# Side-chain swaps in a nanobody against a malvid DUF223 protein

The nanobody covered a surface of a DUF223 domain-containing protein from malvids where strands and a short helix form a hydrophobic patch, edged by charged residues. All structures and binding effects described here were computed, not measured.

Target sequence: MSPEESDKLLESMFGREDWEFERIICNADLDQKGDIIVLVDEVKKYIAPGLKKKEVQDLENGKPIDILLFDEDFKAFYKLKLNFSRPYFLLCDTTLFYDNKKLTVGRRLGFRYEPCFAMLVVKSLN

Starting nanobody: QVQLQESGGGLVQAGGSLRLSCAASGRTSRIRVYGWFRQAPGKEREFVAAISAKSDSTYDADSVKGRFAISRDNAKNTVYLQMNSLKPEDTAVYYCAAFLPRTRSNPGGRTTYWGQGTQVTVSS

Folding the sequences together gives this model.
């Protein structure tokens, strides 16, 4: 078994089931190719601890911050914005992501924030 | 599991160019993203550029967009940073980094591996 085959086997057997939060695509999302909602508790728990002080201040003052999205399925980057829009946070500038991902209703997306790279990682879970 | 070694740093005049290299070894098939970061004296480490290990997708920080280009050579497991139109503000130690996903068998495992860094100094 090659190292590459061993790596794939381990990933398939144990998976990466440690996604920090999930979203299920609904009709409203697709009709408007709209912003992706992120809950205040999810931002506080998973994203904010990895942000720079200036970025946290910007969010608190209603200014969007840049956030990198990496799509693990298509191996592609997207530059999004994260913004606080009471009572939620929103991931904005998502049109290209929606277009390229070709999302359908019921698609379950898993997200994890990687603070060292300052990026959200996304993957389809179904 | 992954080792990264940078090279190509040095002293260069403002307006000049340098090409940094990062050689990856170990379990390189698990790498999903390569990145370049830099740290100037007294400052926090900052993101410079990223490239997908499996595609041609890249992303550059605004501060270097149009001047720096990240690329890779799959056959050599090597990532490059072409730096053009260098400015004194680009002076820093440049680090290569690799992102690898966690597995369930090691859910607290390291997801980011770093090289030792290479010094770039841009004189005015």
């Amino acid at each position: 078994m090659s190292p590459e085959e061993s790596d794939k086997l381990l990933e398939s057997m144990f998976g990466r089931e440690d996604w920090e939060f999930e979203r299920i695509i609904c009709n409203a999302d697709l009709d408007q190719k709209g912003d992706i909602i992120v809950l205040v508790d999810e931002v506080k728990k998973y994203i904010a601890p990895g942000l720079k002080k200036k970025e946290v201040q910007d969010l608190e003052n209603g200014k969007p911050i840049d956030i990198l999205l990496f799509d693990e399925d298509f191996k592609a980057f997207y530059k999004l914005k994260l913004n606080f829009s009471r009572p939620y946070f929103l991931l904005c500038d998502t049109t290209l992501f929606y277009d390229n991902k070709k999302l359908t209703v019921g698609r379950r997306l898993g997200f994890r924030y990687e603070p060292c790279f300052a990026m959200l990682v996304v993957k389809s879970l179904n | 599991q992954v080792q990264l070694q940078e090279s190509g740093g040095g002293l260069v005049q403002a307006g000049g160019s340098l090409r940094l290299s990062c050689a990856a070894s170990g379990r390189t098939s698990r790498i999903r993203v390569y990145g370049w970061f830099r740290q100037a004296p007294g400052k926090e480490r900052e993101f410079v550029a990223a490239i997908s290990a499996k595609s041609d997708s890249t992303y550059d920080a605004d501060s270097v967009k149009g001047r720096f280009a990240i690329s890779r050579d799959n056959a050599k497991n090597t990532v490059y940073l072409q730096m053009n139109s260098l400015k004194p503000e680009d002076t820093a130690v440049y680090y290569c980094a690799a992102f690898l996903p966690r597995t369930r068998s090691n859910p607290g495992g390291r997801t980011t591996y770093w090289g030792q860094g290479t010094q770039v100094t841009v004189s005015s």

Numbering is sequential along each chain rather than by an antibody scheme. The patch comprised target L68, F70, F77, C116, F117, M119 and V121, bordered by E72, K75, K79, R112 and E114. Every swap was made in the binder, and the parent sequence means the best design at that point.

## 1. A97E

A97E, at the base of CDR3, made predicted binding much weaker. The alanine had packed against target F117, and the variant had no reliable pose. A larger, charged side chain probably fitted poorly against that ring.

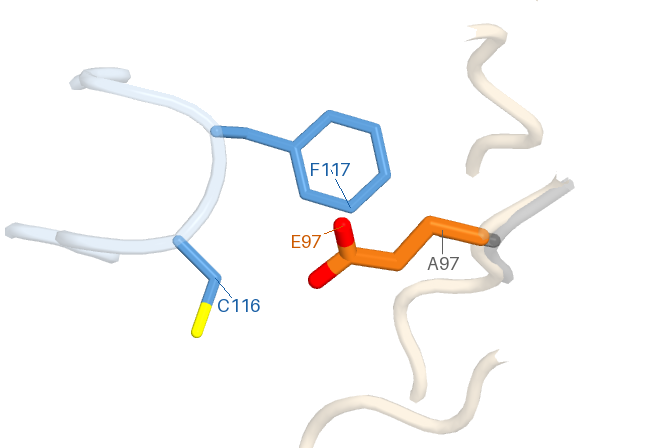
A97E near target C116 and F117, with the old side chain gray, the new one orange and target residues blue. These views use one predicted model apiece and draw its polar contacts as dashes; the discussion ignores those that don't recur across predictions.

## 2. S52D, Y59Q, F99K, T111Y

Predicted affinity fell sharply with S52D and Y59Q in CDR2 plus F99K and T111Y in CDR3. No dependable pose emerged. Binder Y59 had covered target L68, F77 and K79, while F99 had covered E114, F117, M119 and V121. Replacing both rings with polar groups plausibly cost hydrophobic packing, although no swap was isolated.

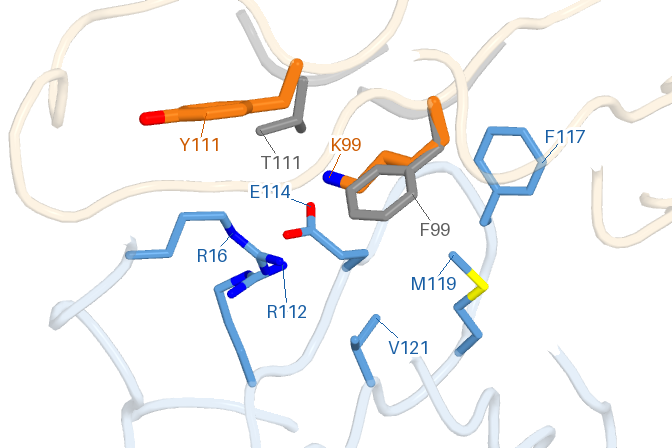
F99K and T111Y laid onto the parent's pose, near target E114, F117 and M119.

## 3. S29F, K54R, F99L, T111Y

Combining S29F in CDR1, K54R in CDR2, and F99L and T111Y in CDR3 was predicted to be very damaging. T111Y removed the hydroxyl that had hydrogen-bonded to target E114, but without a credible pose the cause remained open.

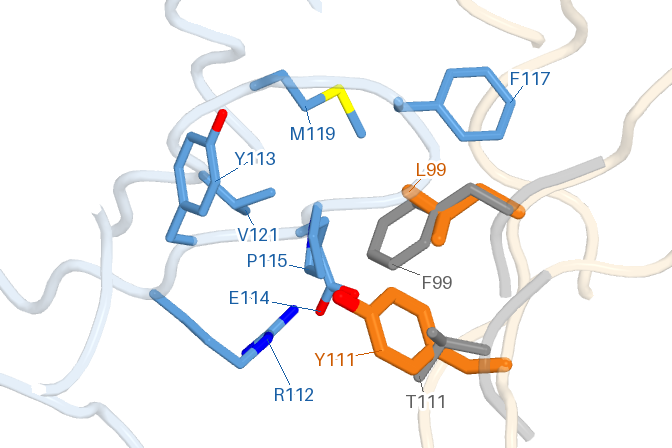
F99L and T111Y laid onto the parent's pose, near target R112, E114 and F117.

## 4. R27T, P101M, R104Y, T112R

R27T in CDR1, with P101M, R104Y and T112R in CDR3, greatly reduced predicted binding. The variant could not be placed confidently. Binder T112 had rested on target C116 and F117, a nonpolar site that may not suit arginine, while R104 had packed on target G15.

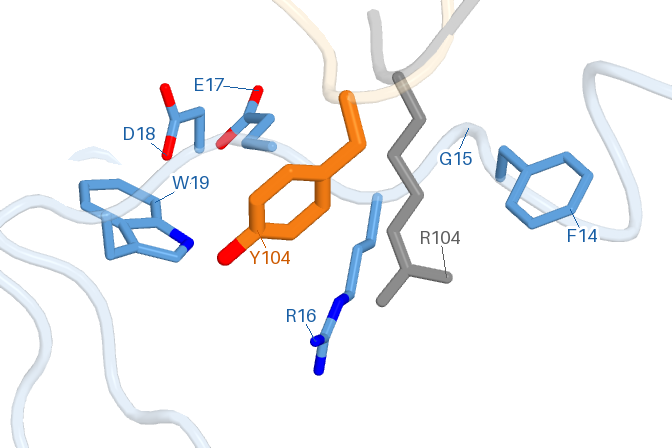
R104Y beside the target stretch from F14 to W19.

## 5. R104M

On its own, R104M in CDR3 caused a large decrease in predicted affinity. No reliable pose was found, and the arginine's modest contact with target G15 did not explain so large an effect.

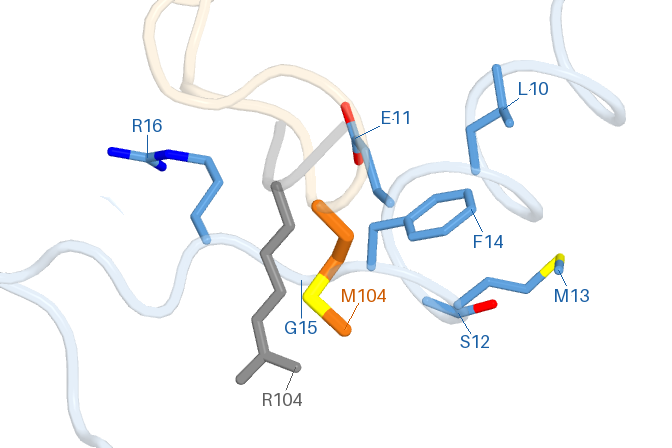
R104M laid onto the parent's pose, near target F14, G15 and R16.

## 6. K54R

Predicted binding was much weaker after K54R in CDR2. Both side chains packed on target K75, but the arginine brought its positive charge close to that lysine. Repulsion in this particular arrangement may have outweighed new packing by binder S52 on target F70 and binder R104 on target R16.

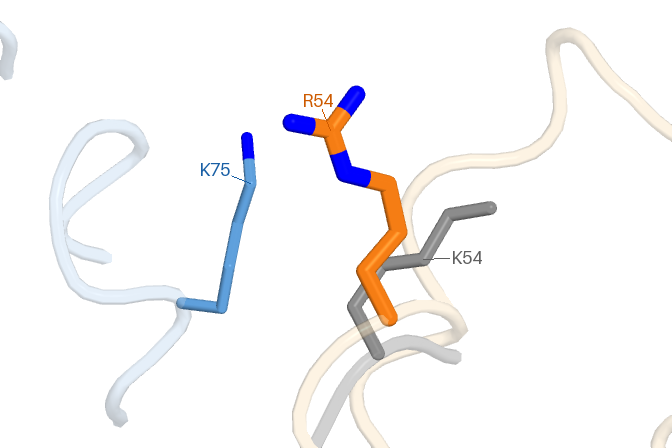
K54R beside target K75.

## 7. F99Y

With F99Y in CDR3, predicted affinity increased. The ring still packed on target E114, F117, M119 and V121, and its new hydroxyl hydrogen-bonded to target E72 and R112. Tyrosine apparently suited this boundary between nonpolar and charged surface, even though binder R32 lost its salt bridge to E72. This variant became the parent sequence.

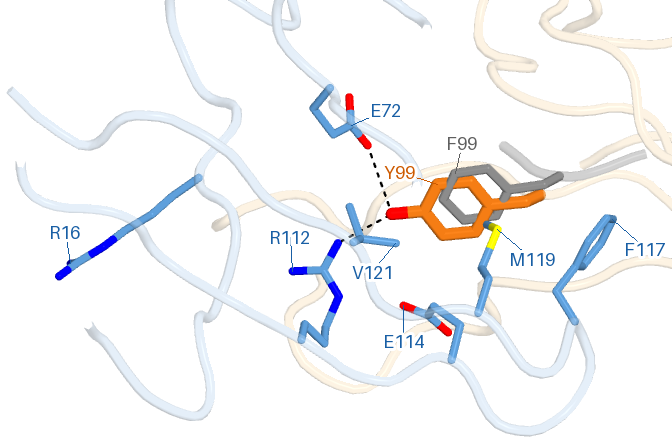
F99Y among target E72, R112, E114 and F117.

## 8. Y99F, P101R, R104E, T111R

The CDR3 swaps Y99F, P101R, R104E and T111R reduced predicted binding. Restoring phenylalanine removed the hydrogen bonds just gained, which probably contributed. Binder R111 formed salt bridges with target D18 and E114 but lay near positive R112. Binder R101 similarly approached target K75, and E104 found no lasting partner.

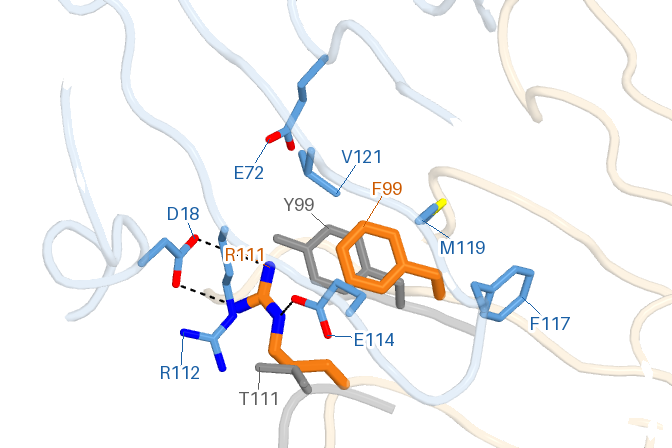
Y99F and T111R near target D18, E72, R112 and E114.

## 9. S52A, K54R, Y99L, R104S

Predicted affinity rose sharply with S52A and K54R in CDR2 plus Y99L and R104S in CDR3, giving a new parent sequence. Binder A52 gave up a hydrogen bond to the target K75 backbone and added packing on F70. Binder L99 kept target E114 and F117 but lost the tyrosine's other contacts, while S104 only grazed target F14 to R16.

Elsewhere, binder R30 reached target F14, and binder R32 gained a salt bridge to E17 and no longer crowded the charge of K75. Binder R54, damaging alone, now packed on K75 without a close approach of charges. Smaller side chains may have let the loops settle differently, but no single swap could be credited.

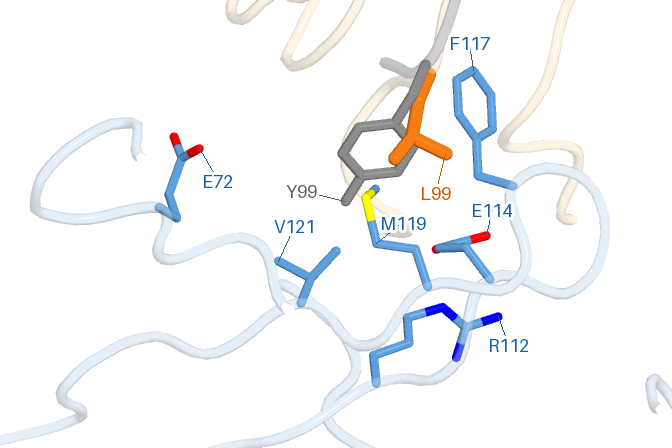
Y99L near target E114, F117, M119 and V121.

## 10. S29F, A52S, S105G, T112S

S29F in CDR1, A52S in CDR2, and S105G and T112S in CDR3 left predicted binding far weaker. The nanobody adopted another pose, with residue 52 moving from target F70 and K75 to F14 and E17. Binder residue 105 lost its hydrogen bonds to the target F14 backbone. New contacts, including binder F29 on target K45 and Y46, apparently did not compensate.

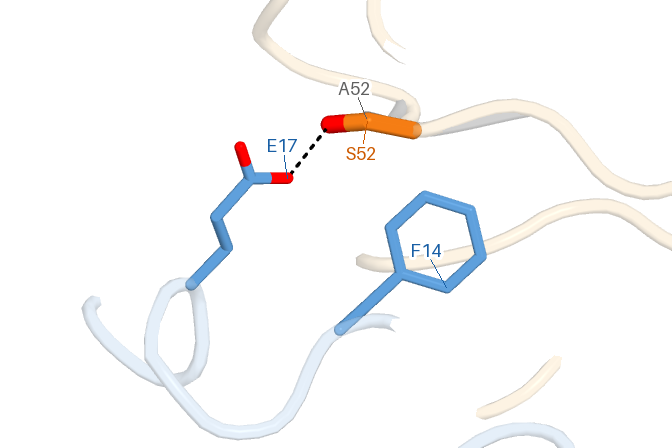
A52S near target F14 and E17, with the old binder laid onto the new pose.

## 11. V33F, I51Y, S57Q, R102Y

A steep fall in predicted affinity followed V33F in CDR1, I51Y and S57Q in CDR2, and R102Y in CDR3. Binder F33 added packing on target M119, but neighbouring R32 lost its packing on F70 and E72, possibly through crowding. Binder Y102 lacked the arginine's salt bridge and backbone hydrogen bond to target D18, another plausible cost.

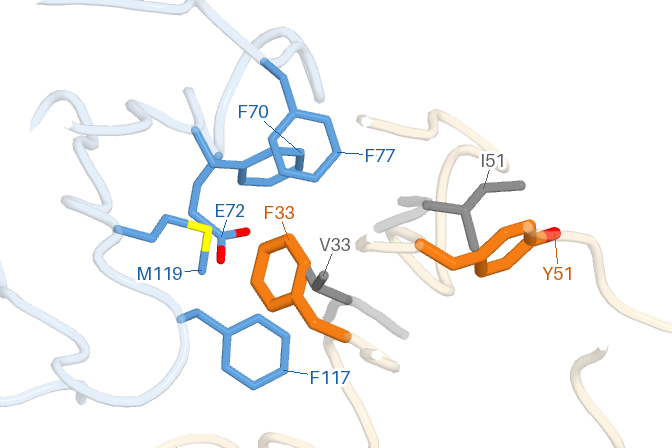
V33F and I51Y near target F70, F77 and M119.

## 12. S57M

S57M in CDR2 was predicted to be tolerated, with little change, and the parent sequence was kept. Methionine exchanged a hydrogen bond to the target F77 backbone for packing on A76, suggesting that this bond was replaceable.

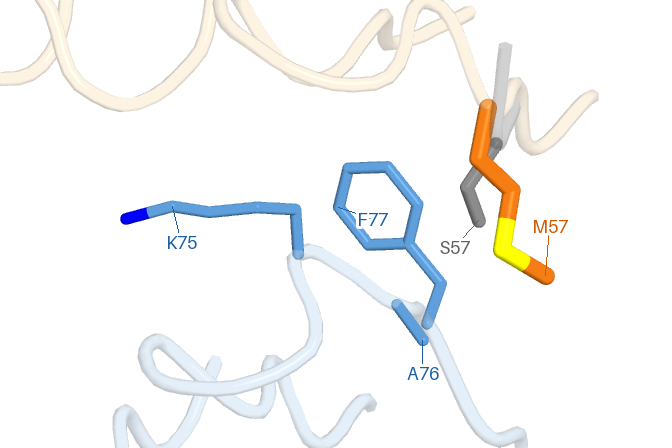
S57M beside target K75, A76 and F77.

## 13. R30K, S55Q, S57I, P101N

Predicted binding was greatly reduced by R30K in CDR1, S55Q and S57I in CDR2, and P101N in CDR3. Binder K30 left target F14, and both serines' hydrogen bonds to the backbone of target K75 and F77 disappeared. Binder A52 and R54 also lost K75, so the bulkier residues may have displaced CDR2 along this strand.

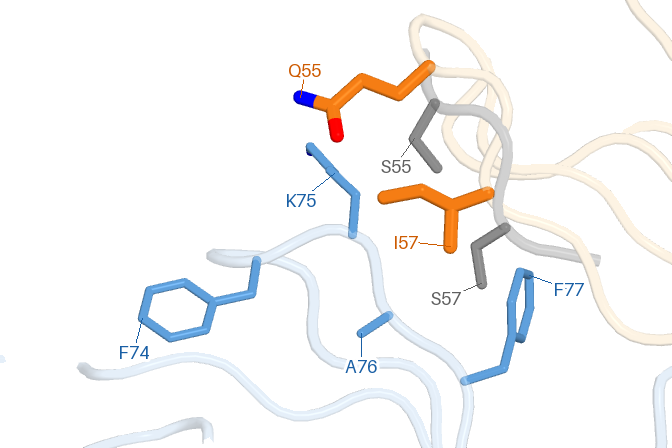
S57I and S55Q along target F74 to F77.

## 14. T58V, L99K, S105M, T112V

T58V beside CDR2, together with L99K, S105M and T112V in CDR3, was predicted to be highly damaging. No trustworthy pose resulted. Lysine replaced a leucine that had packed on target F117, and methionine removed a hydroxyl beside the target F14 backbone. Either could have contributed.

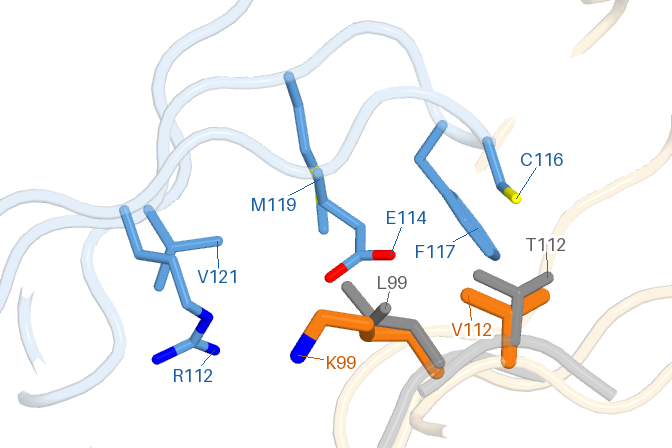
L99K and T112V near target E114, C116 and F117.

## 15. S57N

After S57N in CDR2, predicted binding was essentially unchanged, so the parent sequence stayed. Asparagine hydrogen-bonded to the backbone of target K75 instead of F77 and packed on K75 and A76, while binder R54 lost its K75 contact. The exchanges appeared to balance.

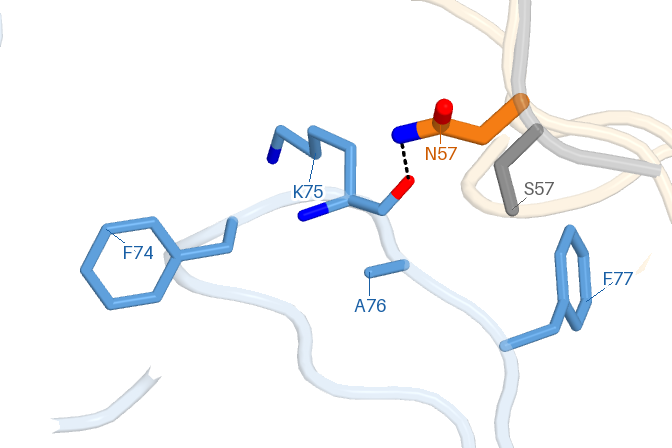
S57N beside target K75, A76 and F77.

## 16. R32Y, G35W, S57M, R102Q

Predicted affinity decreased greatly with R32Y and G35W in CDR1, S57M in CDR2 and R102Q in CDR3. The pose changed, and the arginines' salt bridges to target E17, E72 and D18 were lost. Tryptophan may also have been too large where glycine had skimmed target F117. S57M, neutral alone, was a less likely cause.

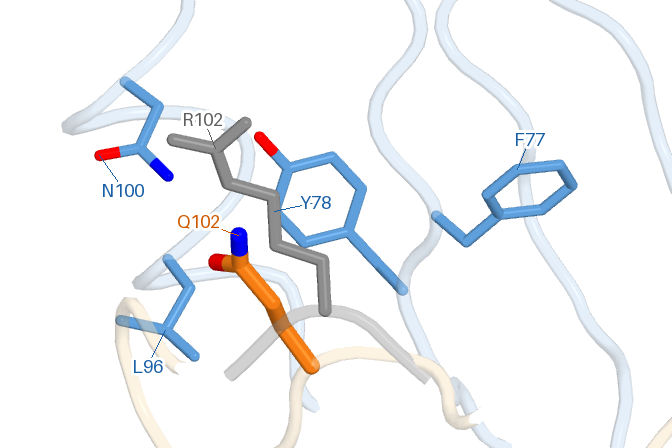
R102Q near target F77 and Y78, with the old binder laid onto the new pose.

## 17. Y59R, P101A, R102E, T103W

Y59R beside CDR2, with P101A, R102E and T103W in CDR3, made predicted binding much weaker. There was no convincing pose. In the parent's arrangement, binder R59 would face positive target K79 and binder E102 negative D18, so repulsion was plausible. T103W also replaced a residue hydrogen-bonded to the target F14 backbone.

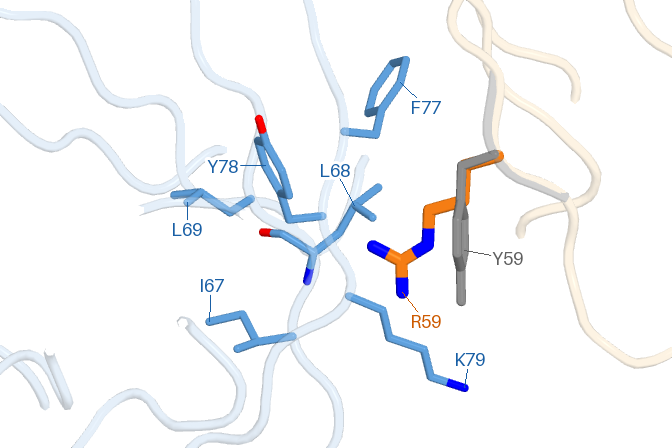
Y59R laid onto the parent's pose, near target L68, F77 and K79.

## What the target favors

Variant 9 was the best overall. It differed from the start by S52A, K54R, F99L and R104S, and had a confidently modelled interface and much stronger predicted binding.

Final nanobody: QVQLQESGGGLVQAGGSLRLSCAASGRTSRIRVYGWFRQAPGKEREFVAAIAARSDSTYDADSVKGRFAISRDNAKNTVYLQMNSLKPEDTAVYYCAALLPRTSSNPGGRTTYWGQGTQVTVSS

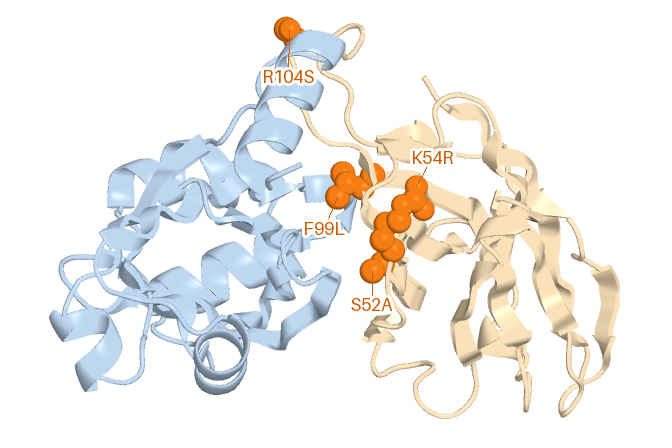
The final complex, with the target pale blue, the binder pale orange and side chains that differ from the start as orange spheres.

The predictions favored nonpolar cover of target F70, F77, C116 and F117 by binder V33, F37, A50, A52, Y59, A97 and L99. Position 97 preferred alanine to glutamate, while 99 accommodated tyrosine or, alongside other swaps, leucine.

Around the patch, the best model paired binder R32 with target E17 and E72, R102 with D18, and D62 with K79. Small hydroxyl residues supplied hydrogen bonds: binder S55 to the target K75 backbone, T103 and S105 to the F14 backbone, and T111 to E114. These preferences rested on modelled contacts and combined swaps. Binder position 57 accepted serine, methionine or asparagine, whereas the effects of swaps at 54 and 104 seemed to depend on context.

The predictions argued against placing charge on target F117, crowding K75 with positive groups, and giving up the arginines that met the target's acidic residues.